Mutating a minibinder against a bacterial mRNA interferase

The target, an mRNA interferase: MKVRRGEIWWADLGEPMGSEPSLRRPVLIVQDNQYNRSRIATVIVLSITSNTKLADMPGNILLGREESGLPKDSVINVSQIATVDKSWLEEKVGSVSRILMEEVDYGLGLVLGLN

The starting binder, 87 residues long: MDEFLEFLDYMQKRAEGFKNPEYSELLSHAVERYREIYENALAEINDPELSAKNKEEKLKELRFFVRRGRSNLERFLNWLEEEEEEE

In silico complex, binder last:
């Protein structure tokens, strides 16, 4: 299975992630493509949530359904970083724009203190 | 006058109003990053080698970026203001 940075996937994580149920949830791939092309079995992702109040947290990005292909307006949560098994990724939704990934990069830098 | 650049100028002025220089620096840094992304995107759109289809697609992405940028910077400003009030 091949994944690329900037793709949105439905994932079945089996375990609760943050405050959300353990059911199927969307994630954004943020792992560099050199790692994605390697034999590493895992991928680094950000949670995407329909709780749009989380857009108030610095660095989080409001993601409209017209851009994401998801059924609801959502938030990319830059502080909910997870390493997941690539086999937990079930269905590719789509890819976000390069411009949106620049915003994600800024938000990650803010939350991780990498400026 | 470009309305988003005017908005960014306004946000920079608001950043200068914080008592805590760290909050001023945080918002100023965000404003400058959004300005850089916006100006680079405009330069791409104005490339004369760009096809009409690709130009339309990039303009759509830029409009989404502008809408998110207004919301994100206003929320960041509000968050920093609340933090300063509690100090």

The site combines a target helix bearing R98, I99, E102, E103, Y106 and L110 with the nearby A55–P58 stretch and E67. The binder meets it with its second and third helices. All structures and binding effects here are computed estimates, untested by experiment. Each mutant is made from the template, the best binder so far, and compared with it.

The first mutant is E61D+E81K. Binder E61 rests on target S97, while E81 has no steady contact. Our calculations indicate that the pair favors complex formation, and it becomes the template. D61 still rests on S97 and K81 stays clear, so the contacts leave the gain unexplained.

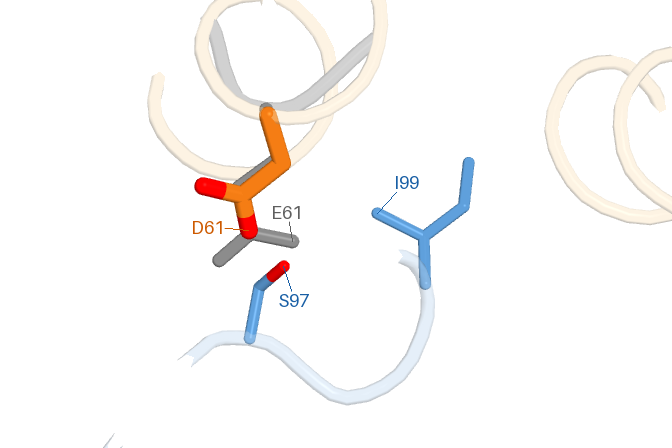
E61D near target S97 and I99, with the old side chain gray, the new one orange and target residues blue. Here and below, any dashes link polar atoms that lie close in one sampled model; some don't hold up in repeat predictions, and the text doesn't count them.

In E6D+W79F, binder E6 lies away from the interface and W79 packs on target P58. The modeled complex holds much as before, so the template stays. F79 still meets P58, suggesting that a smaller aromatic ring can cover the proline.

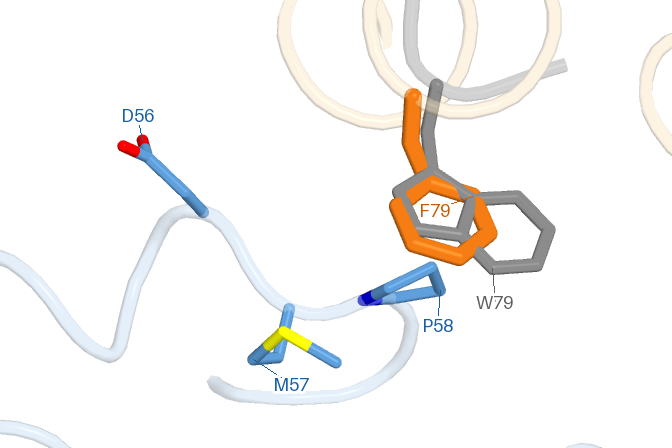
W79F beside target D56, M57 and P58.

F64L replaces a ring lying against target E66 and E67. Once it is made, the predicted interaction is preserved, and the template is unchanged. Leucine reaches only E67, so the packing on E66 seems dispensable.

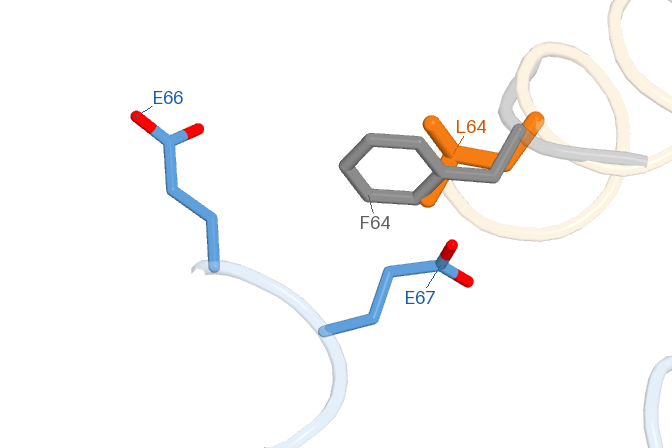
F64L beside target E66 and E67.

A30L+R68Q alters both contacting helices. Binder A30 packs on target Y106 and hydrogen-bonds to it through the backbone, while R68 forms salt bridges with target E67 and E103 and packs on L100 and E103. The mutant is predicted to grip far more loosely and is dropped. It has no reliable docked position. Leucine may crowd Y106, and glutamine lacks the charge to pair with the glutamates, but either could be responsible.

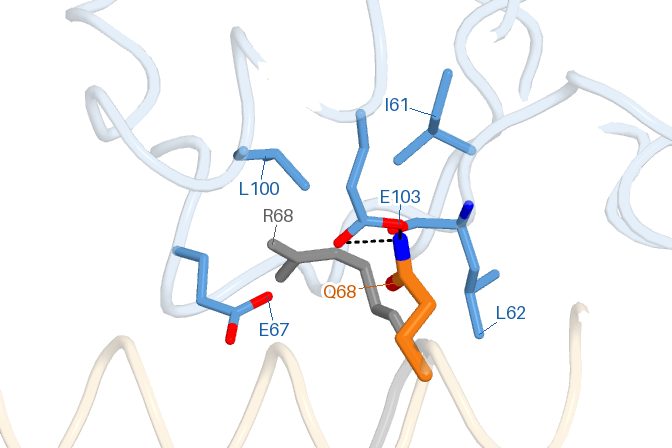
R68Q among target I61, L62, E67, L100 and E103.

Next is Y34L+L62F. In the template, binder Y34 packs on and hydrogen-bonds to target E103, and binder L62 grazes target I99. Predicted affinity is lower, and the pair is set aside. Neither new side chain keeps a steady contact. Losing the ring against E103 is a plausible cause, though the phenylalanine may contribute.

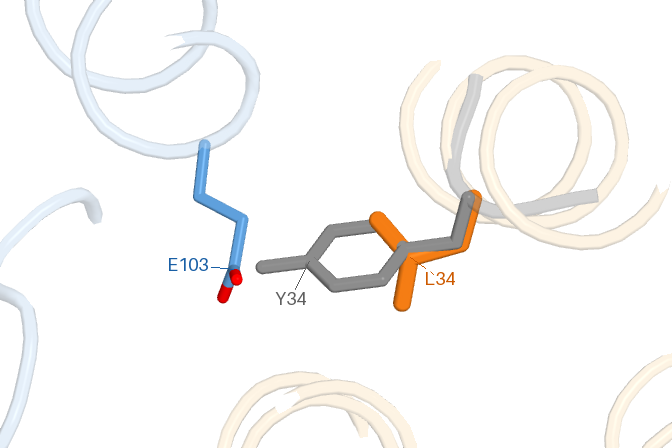
Y34L beside target E103.

In E32K+R75N, binder E32 has no steady partner, whereas R75 packs on target A55 and D56 and forms a salt bridge with the latter. The modeled binder may well bind just as before, and the template stands. N75 only packs on D56. The salt bridge seems worth little, perhaps because water competes for it.

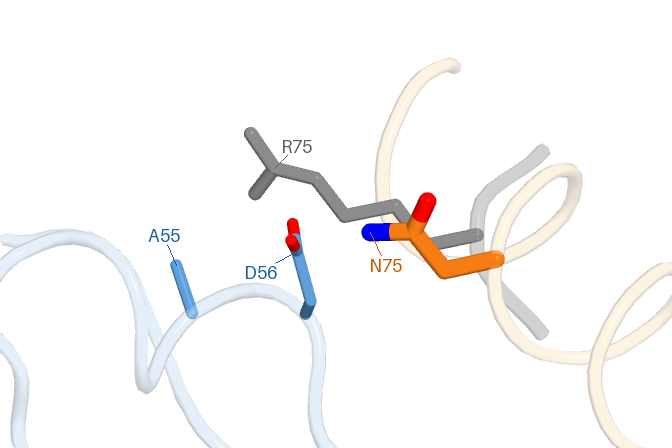
R75N beside target A55 and D56.

R75N+W79F changes the side chains over target A55, D56 and P58 together. Our calculations indicate that it is neutral toward complex formation, so it is not adopted. F79 keeps P58 while N75 only brushes A55 and D56, again suggesting little need for arginine here.

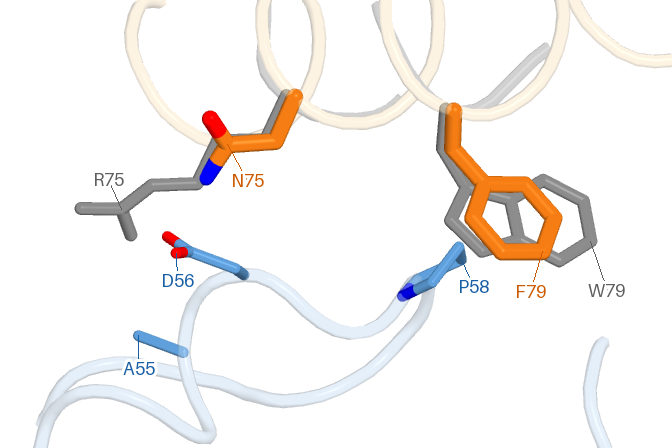
R75N+W79F beside target A55, D56 and P58.

K58L+L80Y changes two third-helix residues without steady target contacts. Owing to the pair, the modeled complex strengthens, and this becomes the template. L58 packs on target I99 and Y80 on target P58. Binder W79 also gains target D56 and M57, and F76 gains Y106, although I37 loses I99. Added nonpolar packing at both ends of the interface probably explains the gain, but the two shares cannot be separated.

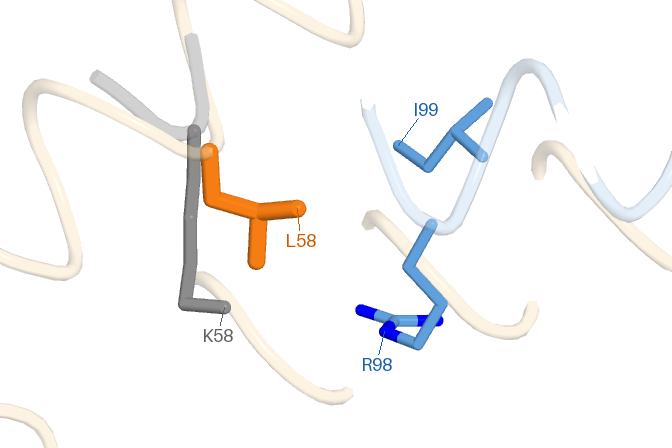
K58L near target R98 and I99.

F76M replaces a ring that now touches target P58, Y106 and L110. Once it is made, the predicted interaction is strengthened, and M76 joins the template. Methionine retains only P58, so added contact is not the explanation. A less bulky side chain may let the neighboring residues settle better.

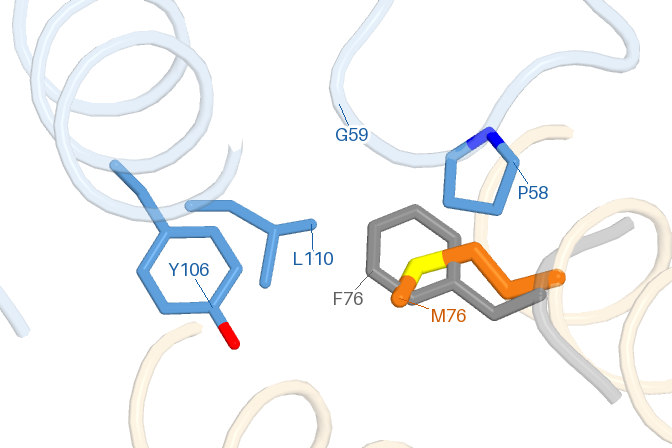
F76M among target P58, G59, Y106 and L110.

In L58I+R75Y, binder L58 packs on target I99, and R75 on A55 and D56. The mutant is expected to grip more loosely and is discarded. Y75 keeps those contacts, but I58 hardly reaches I99, and binder Y34 loses its packing on target E103. Isoleucine, branched close to the backbone, may fit less well, though tyrosine could share the blame.

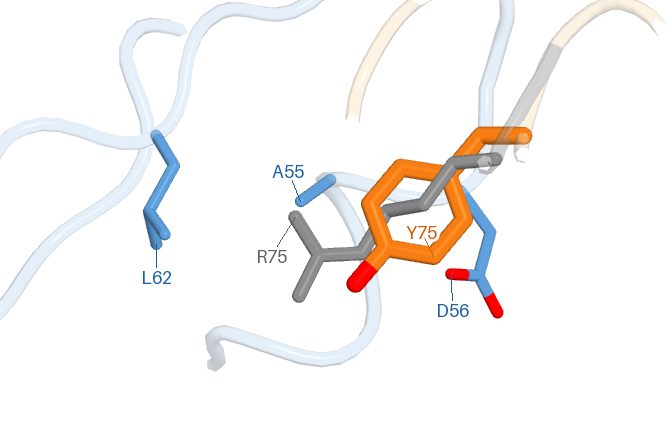
R75Y near target A55, D56 and L62.

Y34H+R68G changes two partners of target E103, with R68 also engaging E67 and L100. Predicted affinity is far lower, so the template stays. H34 keeps the hydrogen bond, but G68 scarcely touches E103, and new packing of binder L62 on target I99 does not compensate. The lost salt bridges are the likeliest cause, and glycine may also loosen the helix.

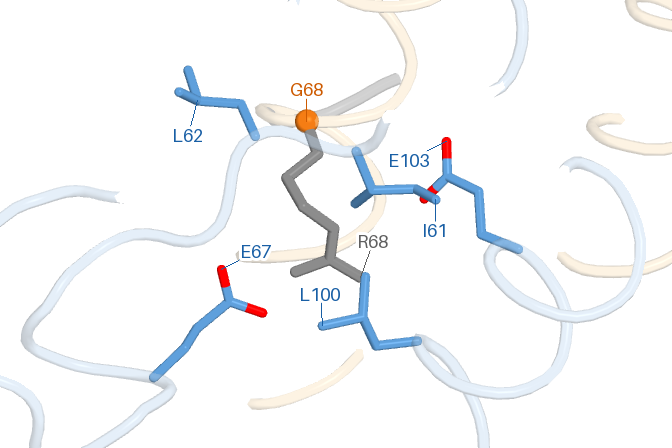
R68G among target I61, L62, E67, L100 and E103.

In L26K+I37V, binder L26 grazes target Y106 and L110, while I37 packs on target E102. In the model, this mutant may well bind less avidly, and it is left behind. The contacts are essentially unchanged and do not explain the loss. A charge near a nonpolar patch, or thinner packing from valine, might.

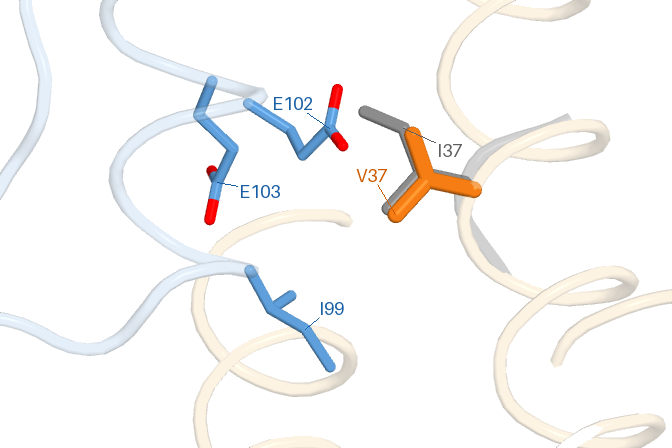
I37V near target I99, E102 and E103.

R68H changes only the arginine that bridges target E67 and E103 and packs on L100. Our calculations indicate that it disfavors complex formation, and R68 is retained. Histidine packs on and hydrogen-bonds to both glutamates but loses L100. Being shorter and mostly neutral, it apparently replaces arginine only in part.

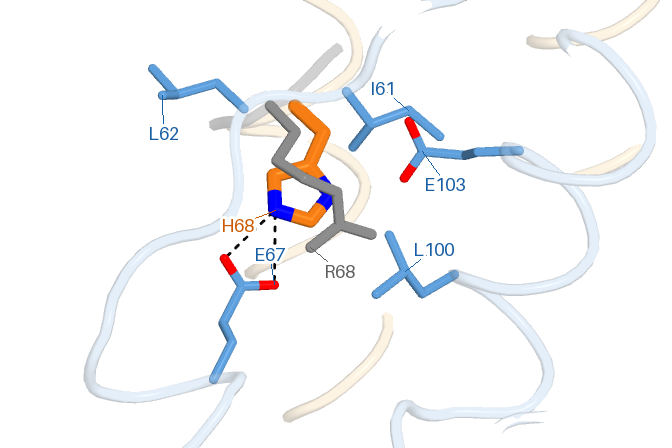
R68H among target I61, L62, E67, L100 and E103.

L58I+W79E alters the binder's contacts with target I99 and with D56, M57 and P58. Owing to the pair, the modeled complex weakens greatly, and the template stands. I58 only skims I99, and E79 has no steady partner. Binder A30 also loses target Y106, and R33 its salt bridge to E102, suggesting a shifted pose. Glutamate probably covers proline poorly and repels D56, though its effect is not isolated.

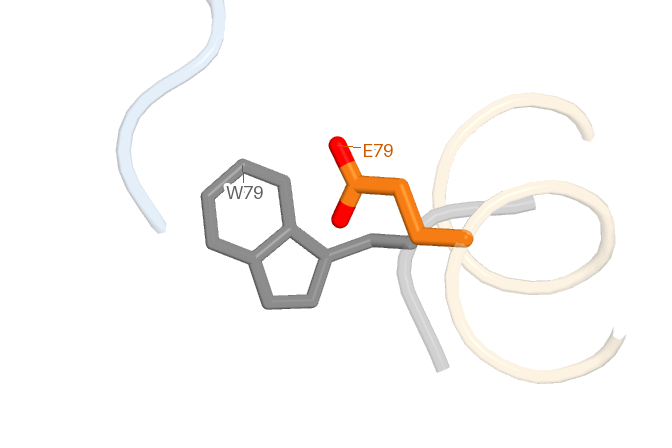
W79E, with the old binder laid onto the new pose and no target residue close enough to draw.

R68A trims the side chain spanning target E67, L100 and E103 to a methyl group. Once it is made, the predicted interaction is severely undermined, and the mutant is dropped. Alanine just brushes target L62 and E103, and binder R67 loses its salt bridge to target E66. Since alanine suits helices, the loss points to arginine's charge and reach.

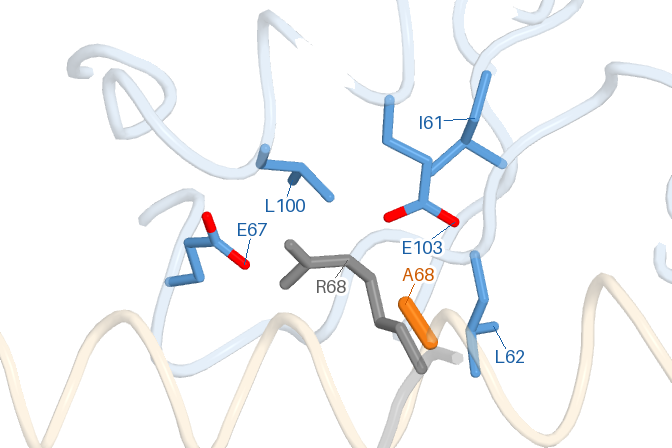
R68A among target I61, L62, E67, L100 and E103.

In I37H+Y80Q, binder I37 packs on target E102 and Y80 on target P58. The mutant is predicted to grip far more loosely and is not kept. The model cannot place it with confidence. Both mutations put polar groups where nonpolar surface packed, and either might unseat the binder.

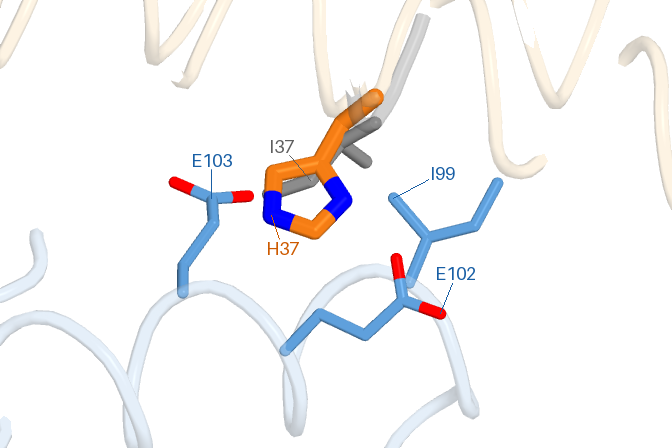
I37H near target I99, E102 and E103.

In Y34F+M76S, binder Y34 packs on and hydrogen-bonds to target E103, and M76 packs on P58. Predicted affinity is about unchanged, so the template remains. F34 grazes target E103 and Y106, while S76 still meets P58. Binder N72 gains a hydrogen bond to the backbone of target N60, and H29 loses its bond to Y106. Neither the tyrosine hydroxyl nor bulk at 76 seems essential, although the effects could offset each other.

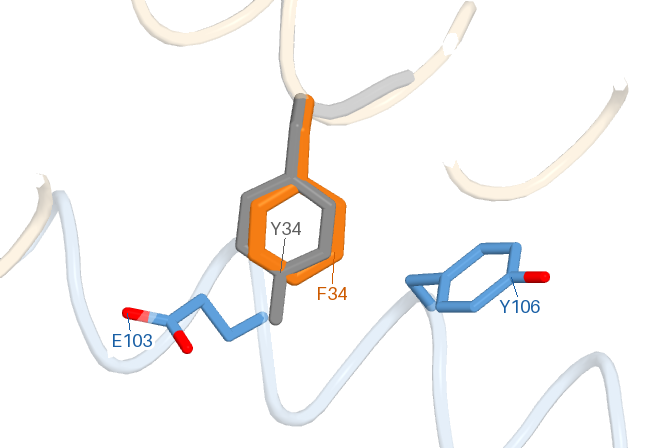
Y34F beside target E103 and Y106.

The best design carries K58L+E61D+F76M+L80Y+E81K. It has a confidently modeled interface and is predicted to bind far better than the starting binder.

Its sequence: MDEFLEFLDYMQKRAEGFKNPEYSELLSHAVERYREIYENALAEINDPELSAKNKEELLKDLRFFVRRGRSNLERMLNWYKEEEEEE

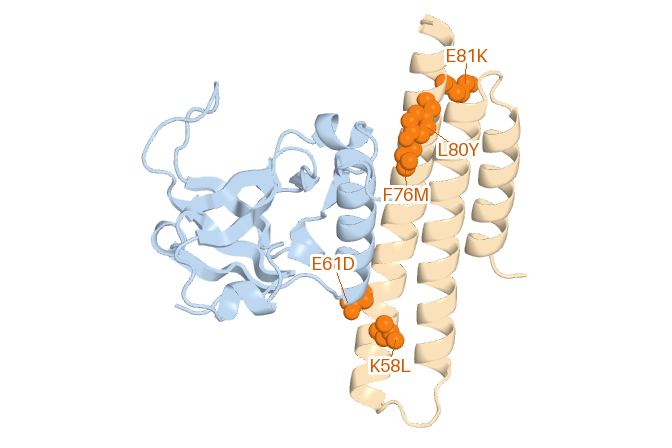
The final complex, with the target pale blue, the binder pale orange and side chains that differ from the start as orange spheres.

The predictions most clearly favor a long, positive side chain at binder position 68, with arginine reaching target E67 and E103. They also favor nonpolar cover at both ends: leucine at 58 against target I99, and tryptophan or phenylalanine at 79 with tyrosine at 80 around target P58, where methionine at 76 beats phenylalanine. In the middle, binder H29, A30 and R33 hold target Y106, while R33 and E44 pair with target E102 and R98, though none of these is tested alone. Positions 64 and 75 tolerate leucine and asparagine, respectively.

The models argue against shortening or neutralizing R68. On the weaker evidence of paired mutations, they also discourage bulk at 30, loss of the ring at 34, valine or histidine at 37, isoleucine at 58, glutamate at 79 and glutamine at 80.